A binder for this site on Peptidase M15 from Hoylesella loescheii faces a mixed chemical problem: the surface combines strands and loops, with exposed backbone groups lying among hydrophobic and charged side chains. Covering it means displacing water from all of them.

Target sequence: MNTQHIDLNLQLTTHFALSEFIRSGVALRLRIANTPTPEVVNNLRLLCEHVLEPLRRRFGVIRITSGYRCEQLNNAVYGKPNSQHLLGQAADIHLSNKEVAMKMFHFVAENLDYDQLIFERRAGDGARWLHVSYRAEGNRHMALRMQAKAQTANGALG

Starting minibinder, 66 residues: MKTKAQRRREYLKVMKKVNPVQNRIFDGMMDALEEAGVSEDNKDRVMQALIDALQEIVNAIRALYQ

Computed backbone of the complex, before any changes:
């Protein structure tokens, strides 16, 4: 039998399995098959090698809340049509502690190669995450963090 | 003639200066939307549009060093 299949249990790097980037509660509830291509898997591996493994080694366990999103899943979460999540180039990291999140942000910004590094907050429910991305060529080093001026206790003052 | 590596280093030096300015723009926009009483959903939409706009500016800057 001549088949090519994506093993969702594949260990991408030392601390990260493919399944951590594919699983989605939204996809489960909406019965969306969030299946990556080999190209997406390769992009996720690069993201792990260059960004997530350094973070993991420095800060301990990292919880991925969003990784690869197929087009249907991306639409369901109101993702942008050109989102790097569609390409497996991005991951969102859950932030249970704002101080750790800012340390992660600064660590990446100062020490690693990356494409986008964005500390985000959803205005509605206040959910917070660190969005990181990586491209094989031409990483932009775009670093952006949100902080309201009235709530600058965790932010750098410029 | 500058090499690819030299152009990339120059680009990265520029981005170290640009990133703080982008943060100020991002924070200022959120402050304005909050003061204007914009709904939570519309704040999220505007802030995503701003991220997209800032990315286009970064793309334009990167093109100078390709």
């Amino acid at each position: 039998m001549n088949t090519q299949h994506i093993d969702l249990n594949l260990q991408l790097t030392t601390h990260f399995a493919l399944s951590e980037f594919i699983r989605s509660g939204v996809a489960l509830r909406l019965r969306i098959a969030n299946t990556p291509t080999p190209e997406v898997v390769n992009n996720l591996r690069l993201l792990c090698e260059h960004v997530l493994e350094p973070l993991r080694r420095r800060f301990g366990v990292i919880r991925i809340t969003s990784g690869y999103r197929c087009e249907q899943l991306n639409n369901a979460v109101y993702g942008k049509p050109n989102s790097q999540h569609l390409l497996g180039q991005a991951a969102d990291i859950h932030l249970s502690n704002k101080e750790v999140a800012m340390k992660m942000f600064h660590f990446v910004a100062e020490n690693l190669d990356y494409d986008q590094l964005i500390f985000e907050r959803r205005a509605g429910d206040g959910a917070r995450w660190l969005h990181v991305s990586y491209r094989a060529e031409g990483n932009r080093h775009m670093a952006l963090r949100m902080q309201a001026k009235a709530q600058t206790a965790n932010g750098a003052l410029g | 003639m500058k090499t690819k590596a030299q152009r990339r280093r120059e680009y990265l030096k520029v981005m170290k200066k640009v990133n703080p300015v982008q943060n100020r723009i991002f924070d200022g926009m959120m402050d304005a939307l909050e003061e204007a009483g914009v709904s939570e959903d519309n704040k999220d939409r505007v802030m995503q549009a701003l991220i997209d706009a800032l990315q286009e500016i970064v793309n334009a800057i990167r093109a100078l060093y390709q």

The structures and effects described here are all model predictions, and none was checked by experiment. The binder met the target with two helices. Each candidate was made from the current lead, initially the starting design, and compared with it.

Candidate 1 combined L54->R and R62->D in helix 2. L54 had rested against target L144, and R62 had sat near the like charge of target R135. The pair was a predicted loss. R54 still reached L144, while D62 only grazed target R140. Placing a charge against a leucine may have been costly, though the edits were not separated.

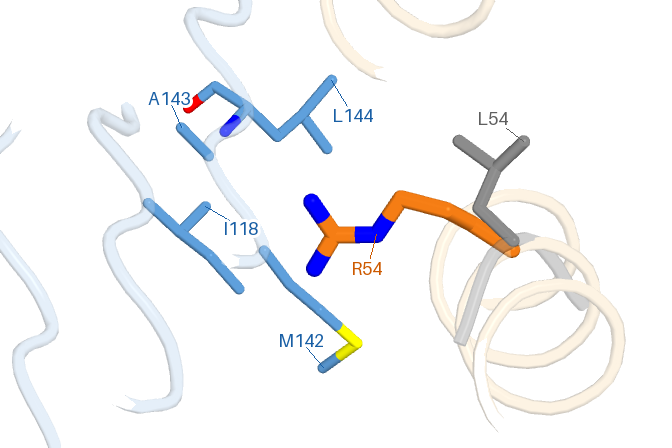
L54->R beside target I118, M142, A143 and L144, with the old side chain gray, the new one orange and target residues blue. Only one of the repeated predictions is pictured each time, with dashes for its possible hydrogen bonds; the discussion ignores those that don't recur across predictions.

Candidate 2 made N23->I in helix 1, where the asparagine had lain against target L144 and hydrogen-bonded to the backbone of target R145. It was a far poorer predicted binder. I23 touched target F105 and R145 without that bond, and binder D52 lost its packing against target K80. An isoleucine side chain cannot hydrogen-bond, so it probably left a covered backbone group without a partner.

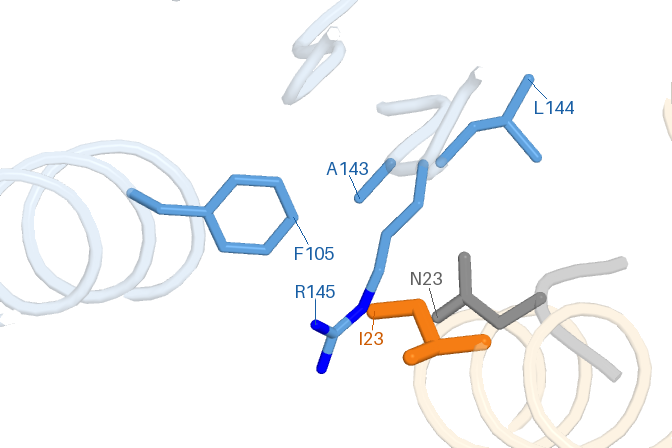
N23->I with target F105, A143, L144 and R145.

Candidate 3 tried R8->Y in helix 1. The arginine had formed a salt bridge with target D113 and a hydrogen bond to the backbone of target N139. The edit was predicted to boost binding, and this became the current lead. Y8 gave up the salt bridge but kept the backbone bond and leaned on N139. Elsewhere, binder D44 met target R122, and binder Q55 came away from target R140. The ring's fit against the loop may have helped in this background.

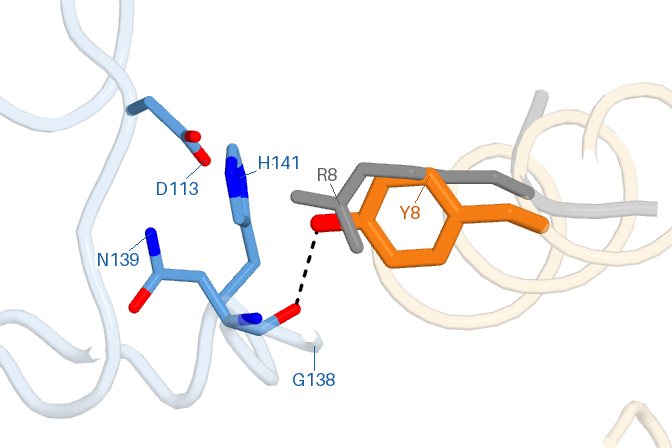
R8->Y with target D113, G138, N139 and H141.

Candidate 4 carried N23->Y, replacing the asparagine bonded to the backbone of target R145. The result was a large predicted loss. The model could not place this binder reliably, so its contacts are unknown. Plausibly, the ring was too bulky to sit so near the strand.

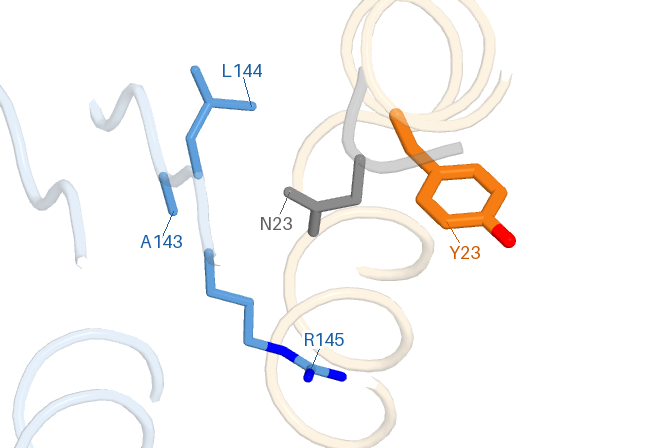
N23->Y laid onto the earlier design's pose, with target A143, L144 and R145.

Candidate 5 made Y11->W in helix 1, where the tyrosine had lain along target R140 and hydrogen-bonded to its backbone. It was far inferior by the score. Yet W11 kept both interactions, binder Y8 gained a hydrogen bond to target D113, and binder M15 settled against target H141. The contacts do not explain this result.

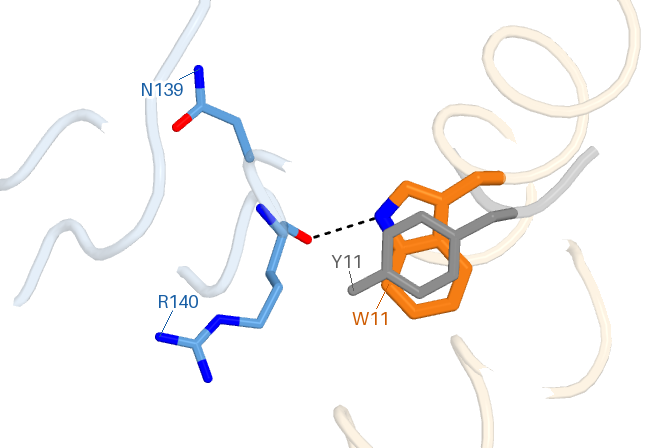
Y11->W with target N139 and R140.

Candidate 6 paired E40->D with R62->F in helix 2. E40 had touched target A123, and R62 had only brushed target G138 and R140. Expected to enhance affinity, both edits were carried forward. D40 contacted target A123 and G124, and F62 covered G138 and R140, although binder V58 lost its contact with R140. A neutral ring may suit this arginine-bearing loop better than another positive charge, but the credit belongs to the pair.

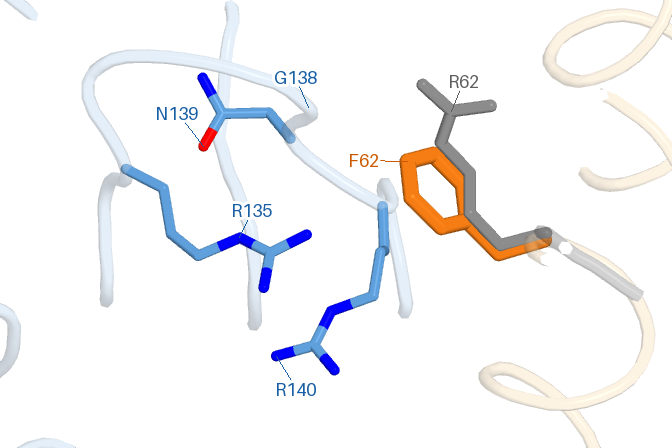
R62->F with target R135, G138, N139 and R140.

Candidate 7 combined F26->Y in helix 1 with E56->D in helix 2. F26 had rested on target L144, while E56 had no lasting target contact. Predicted binding was essentially unchanged, and the current lead stayed. Y26 touched target L144 and M146, and D56 remained uninvolved, suggesting room for a hydroxyl but little use for it.

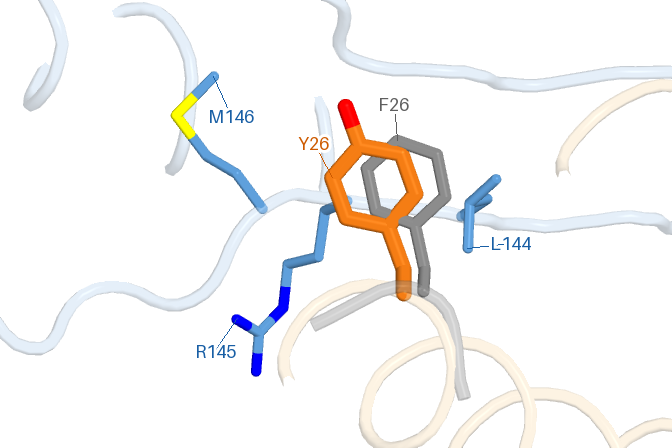
F26->Y with target L144, R145 and M146.

Candidate 8 made D27->S in helix 1 and I51->A in helix 2. D27 had hydrogen-bonded to the backbone of target Q147, and I51 had nestled against target I118 and L144. By the score it was a tie, so neither edit was kept. S27 preserved the bond, while A51 scarcely reached target M142 and L144. A new contact between binder M30 and target M146 may have offset the lost packing.

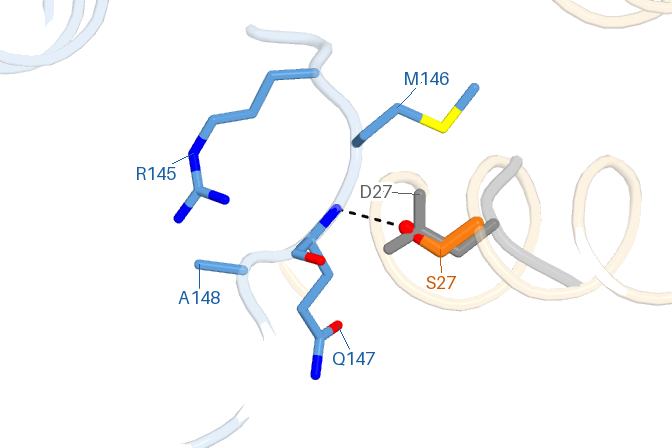
D27->S with target R145, M146, Q147 and A148.

Candidate 9 joined F26->M to Q55->E. F26 had contacted target L144, while Q55, in helix 2, had hydrogen-bonded to target Q116 and touched target M142. This was a better predicted binder and became the current lead. E55 retained those interactions, lay against target R140, and formed salt bridges with target K80 and R140. M26 only skimmed target R145 and M146. Binder Q22, M47 and V58 gained packing against target L144, M146 and R140, respectively, while binder D27 lost its bond to target Q147 and binder D52 its packing against K80. A carboxylate between positive side chains is the likeliest explanation, although Q55->E was never tested alone.

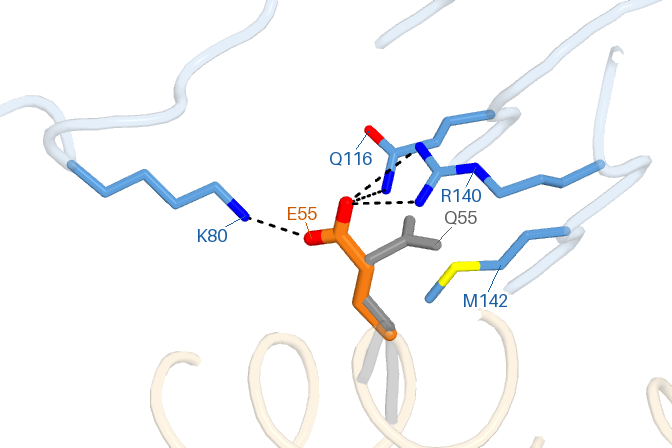
Q55->E with target K80, Q116, R140 and M142.

Candidate 10 made Y8->R and E34->D in helix 1. Y8 had touched target N139 and bonded to its backbone, and E34 had grazed target K149. Expected affinity hardly moved, and the current lead stood. R8 kept the backbone bond and regained the salt bridge to target D113, while D34 stayed marginal. Tyrosine's earlier advantage may therefore have depended on the surrounding sequence.

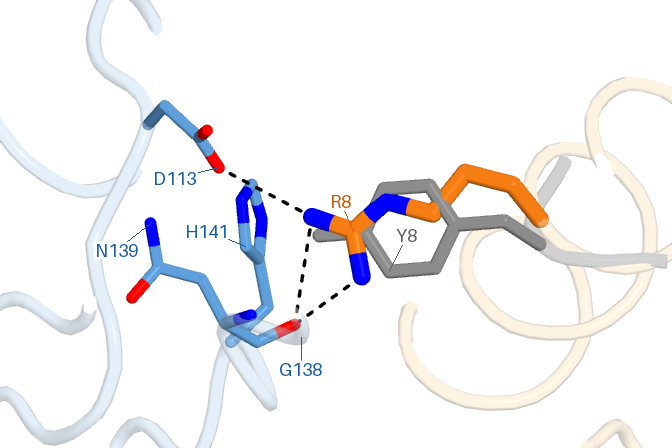
Y8->R with target D113, G138, N139 and H141.

Candidate 11 tried K4->Y near the start of helix 1, where the lysine by then only brushed target E137. There was no clear predicted gain or loss, so K4 remained. Y4 made only glancing contact with target G138, which suggests a peripheral position.

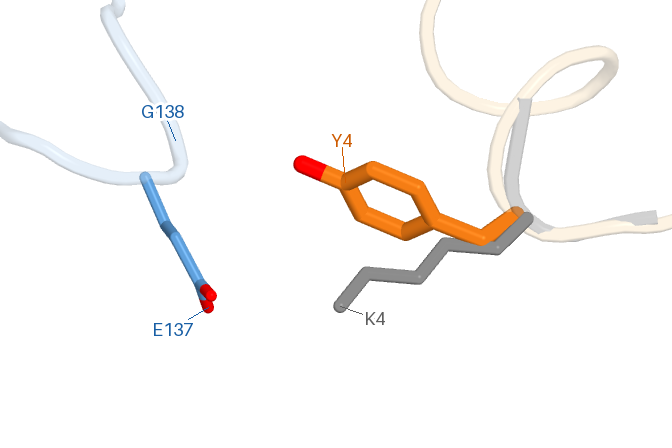
K4->Y with target E137 and G138.

Candidate 12 combined N23->S with D40->E. N23 had bonded to the backbone of target A143 and R145 and touched target L144, while D40 had sat against target A123 and G124. It scored about level with the current lead and was set aside. S23 kept the R145 bond, E40 kept the loop contacts, and binder D27 regained its bond to target Q147. Unlike isoleucine or tyrosine, serine is both small and polar, which probably explains why it was tolerated.

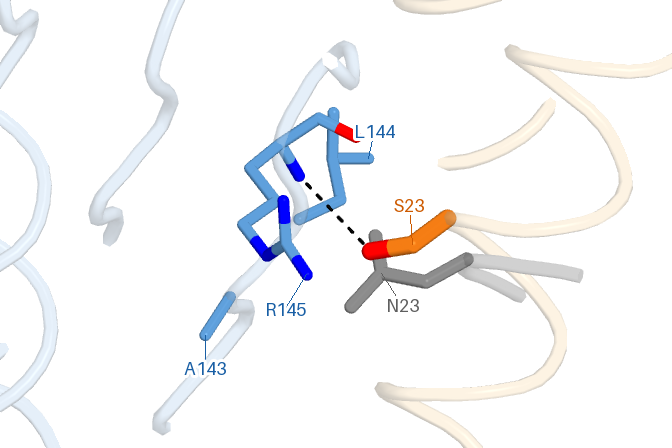
N23->S with target A143, L144 and R145.

Candidate 13 paired K4->A with F62->I. K4 had grazed target E137, and F62 had covered target G138 and R140. Predicted binding held steady, and the current lead was retained. A4 had no stable contact, while I62 still leaned on R140, so an aromatic ring seemed unnecessary there.

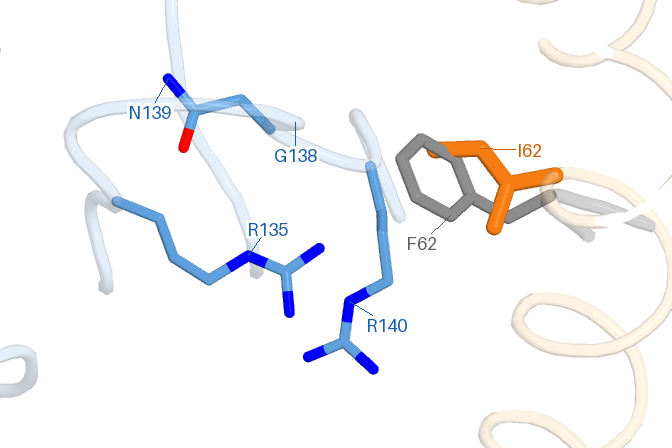
F62->I with target R135, G138, N139 and R140.

Candidate 14 made Q22->L in helix 1 and K43->A in helix 2. Q22 had rested on target L144, and K43 had just reached target A123. It was a comparable predicted binder and was not adopted. L22 kept the L144 contact, while A43 had no steady partner. Glutamine may already have supplied the useful packing.

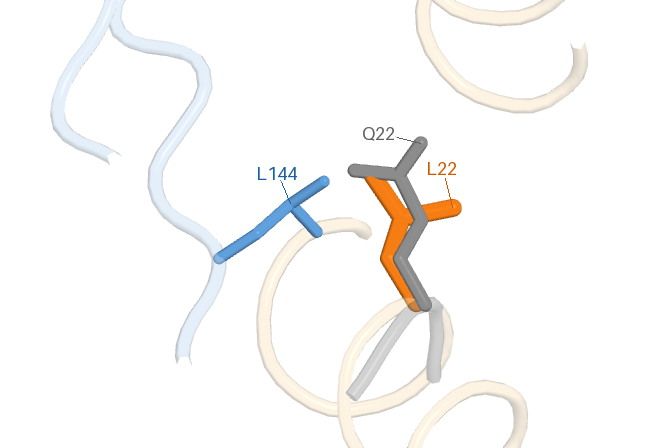
Q22->L with target L144.

Candidate 15 combined Y8->R and Q22->L, replacing residues that had touched target N139 and L144, respectively. It was neither superior nor inferior by the score, leaving the current lead in place. R8 bridged to target D113 and bonded to the N139 backbone, and L22 stayed on L144, apparently an even exchange.

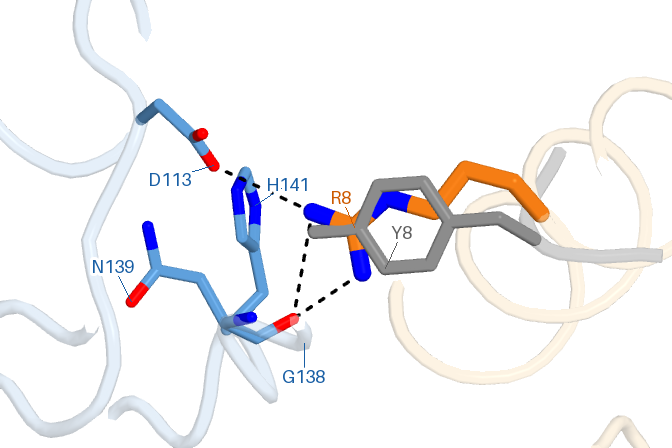
Y8->R beside target D113, G138, N139 and H141.

Candidate 16 paired Y8->N with Q22->L, altering the same contacts with target N139 and L144. Little change in affinity was expected, and neither edit was kept. L22 again met L144, but N8 had no persistent target contact. Binder position 8 thus appeared to contribute little in this background.

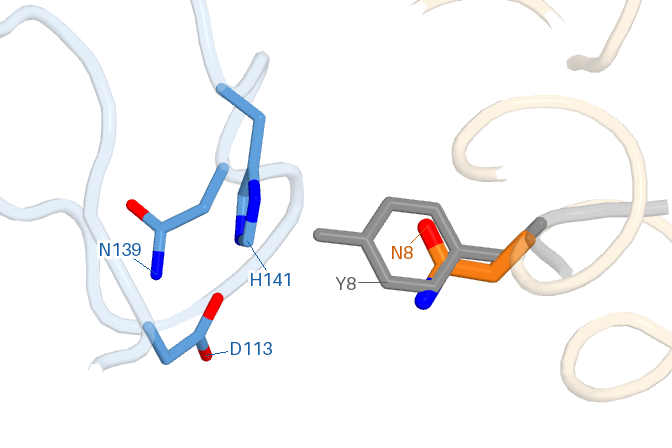
Y8->N with target D113, N139 and H141.

Candidate 17 made M15->L in helix 1 and I57->V in helix 2. M15 had lightly touched target R140, H141 and M142, while I57 had no regular target partner. The predicted effect was neutral, so the current lead stayed. L15 skimmed R140 and H141, and V57 remained out of contact. Such conservative edits probably disturbed little that mattered.

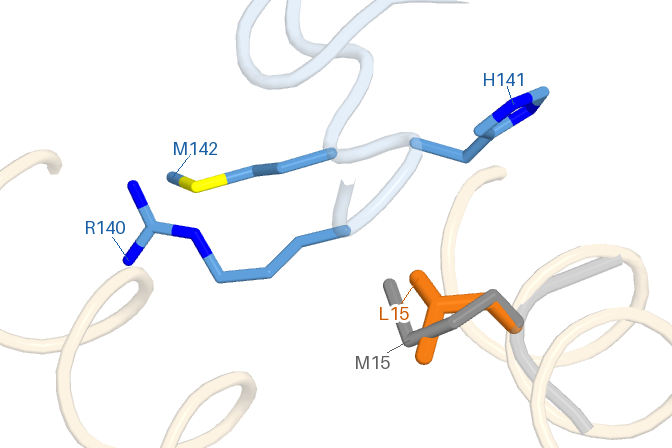
M15->L with target R140, H141 and M142.

Candidate 18 combined E34->I with L54->R. E34 had brushed target K149, and L54 had lain against target L144. The pair was predicted to diminish binding and was dropped. I34 made no steady contact, R54 still met L144, and binder D27 lost its packing against target Q147. Both candidates containing L54->R fared worse, which points to a poorly accommodated charge, although neither isolated it.

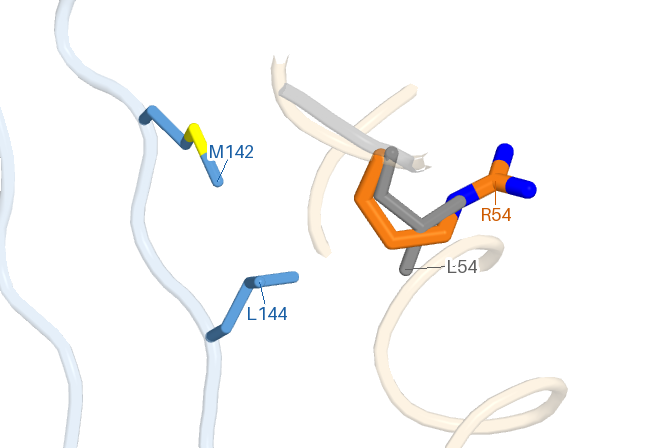
L54->R with target M142 and L144.

The best design overall was candidate 9, a far better predicted binder than the start, with a confidently modelled interface. It carried R8->Y, F26->M, E40->D, Q55->E and R62->F.

Final sequence: MKTKAQRYREYLKVMKKVNPVQNRIMDGMMDALEEAGVSDDNKDRVMQALIDALEEIVNAIFALYQ

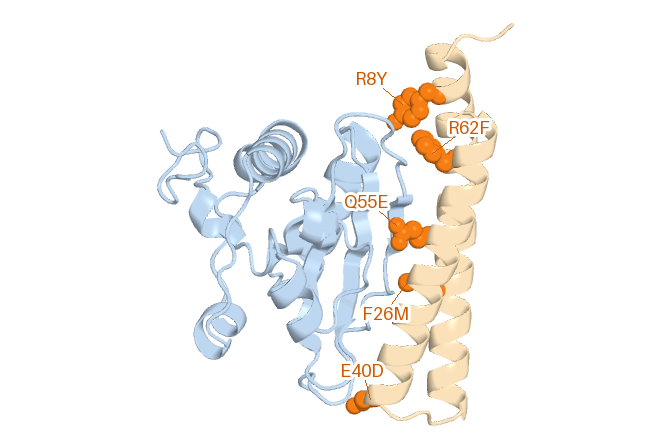
The whole final complex, with the target pale blue, the binder pale orange and side chains that differ from the start as orange spheres.

Taken together, the predictions favored a binder whose first helix hydrogen-bonds to the target backbone from N139 to R145. That meant tyrosine at binder position 11 and a small polar residue, asparagine or serine, at 23. Binder N19 also bonded to this stretch but was never varied. On helix 2, they favored leucine at 54 against target L144, glutamate at 55 between target K80 and R140, and a hydrophobic side chain at 62 against R140, though these preferences rest on paired edits. Binder positions 4, 22 and 26 were permissive, as was 8 in later backgrounds. The choices to avoid, by these predictions, were isoleucine or tyrosine at 23, tryptophan at 11 and, probably, arginine at 54.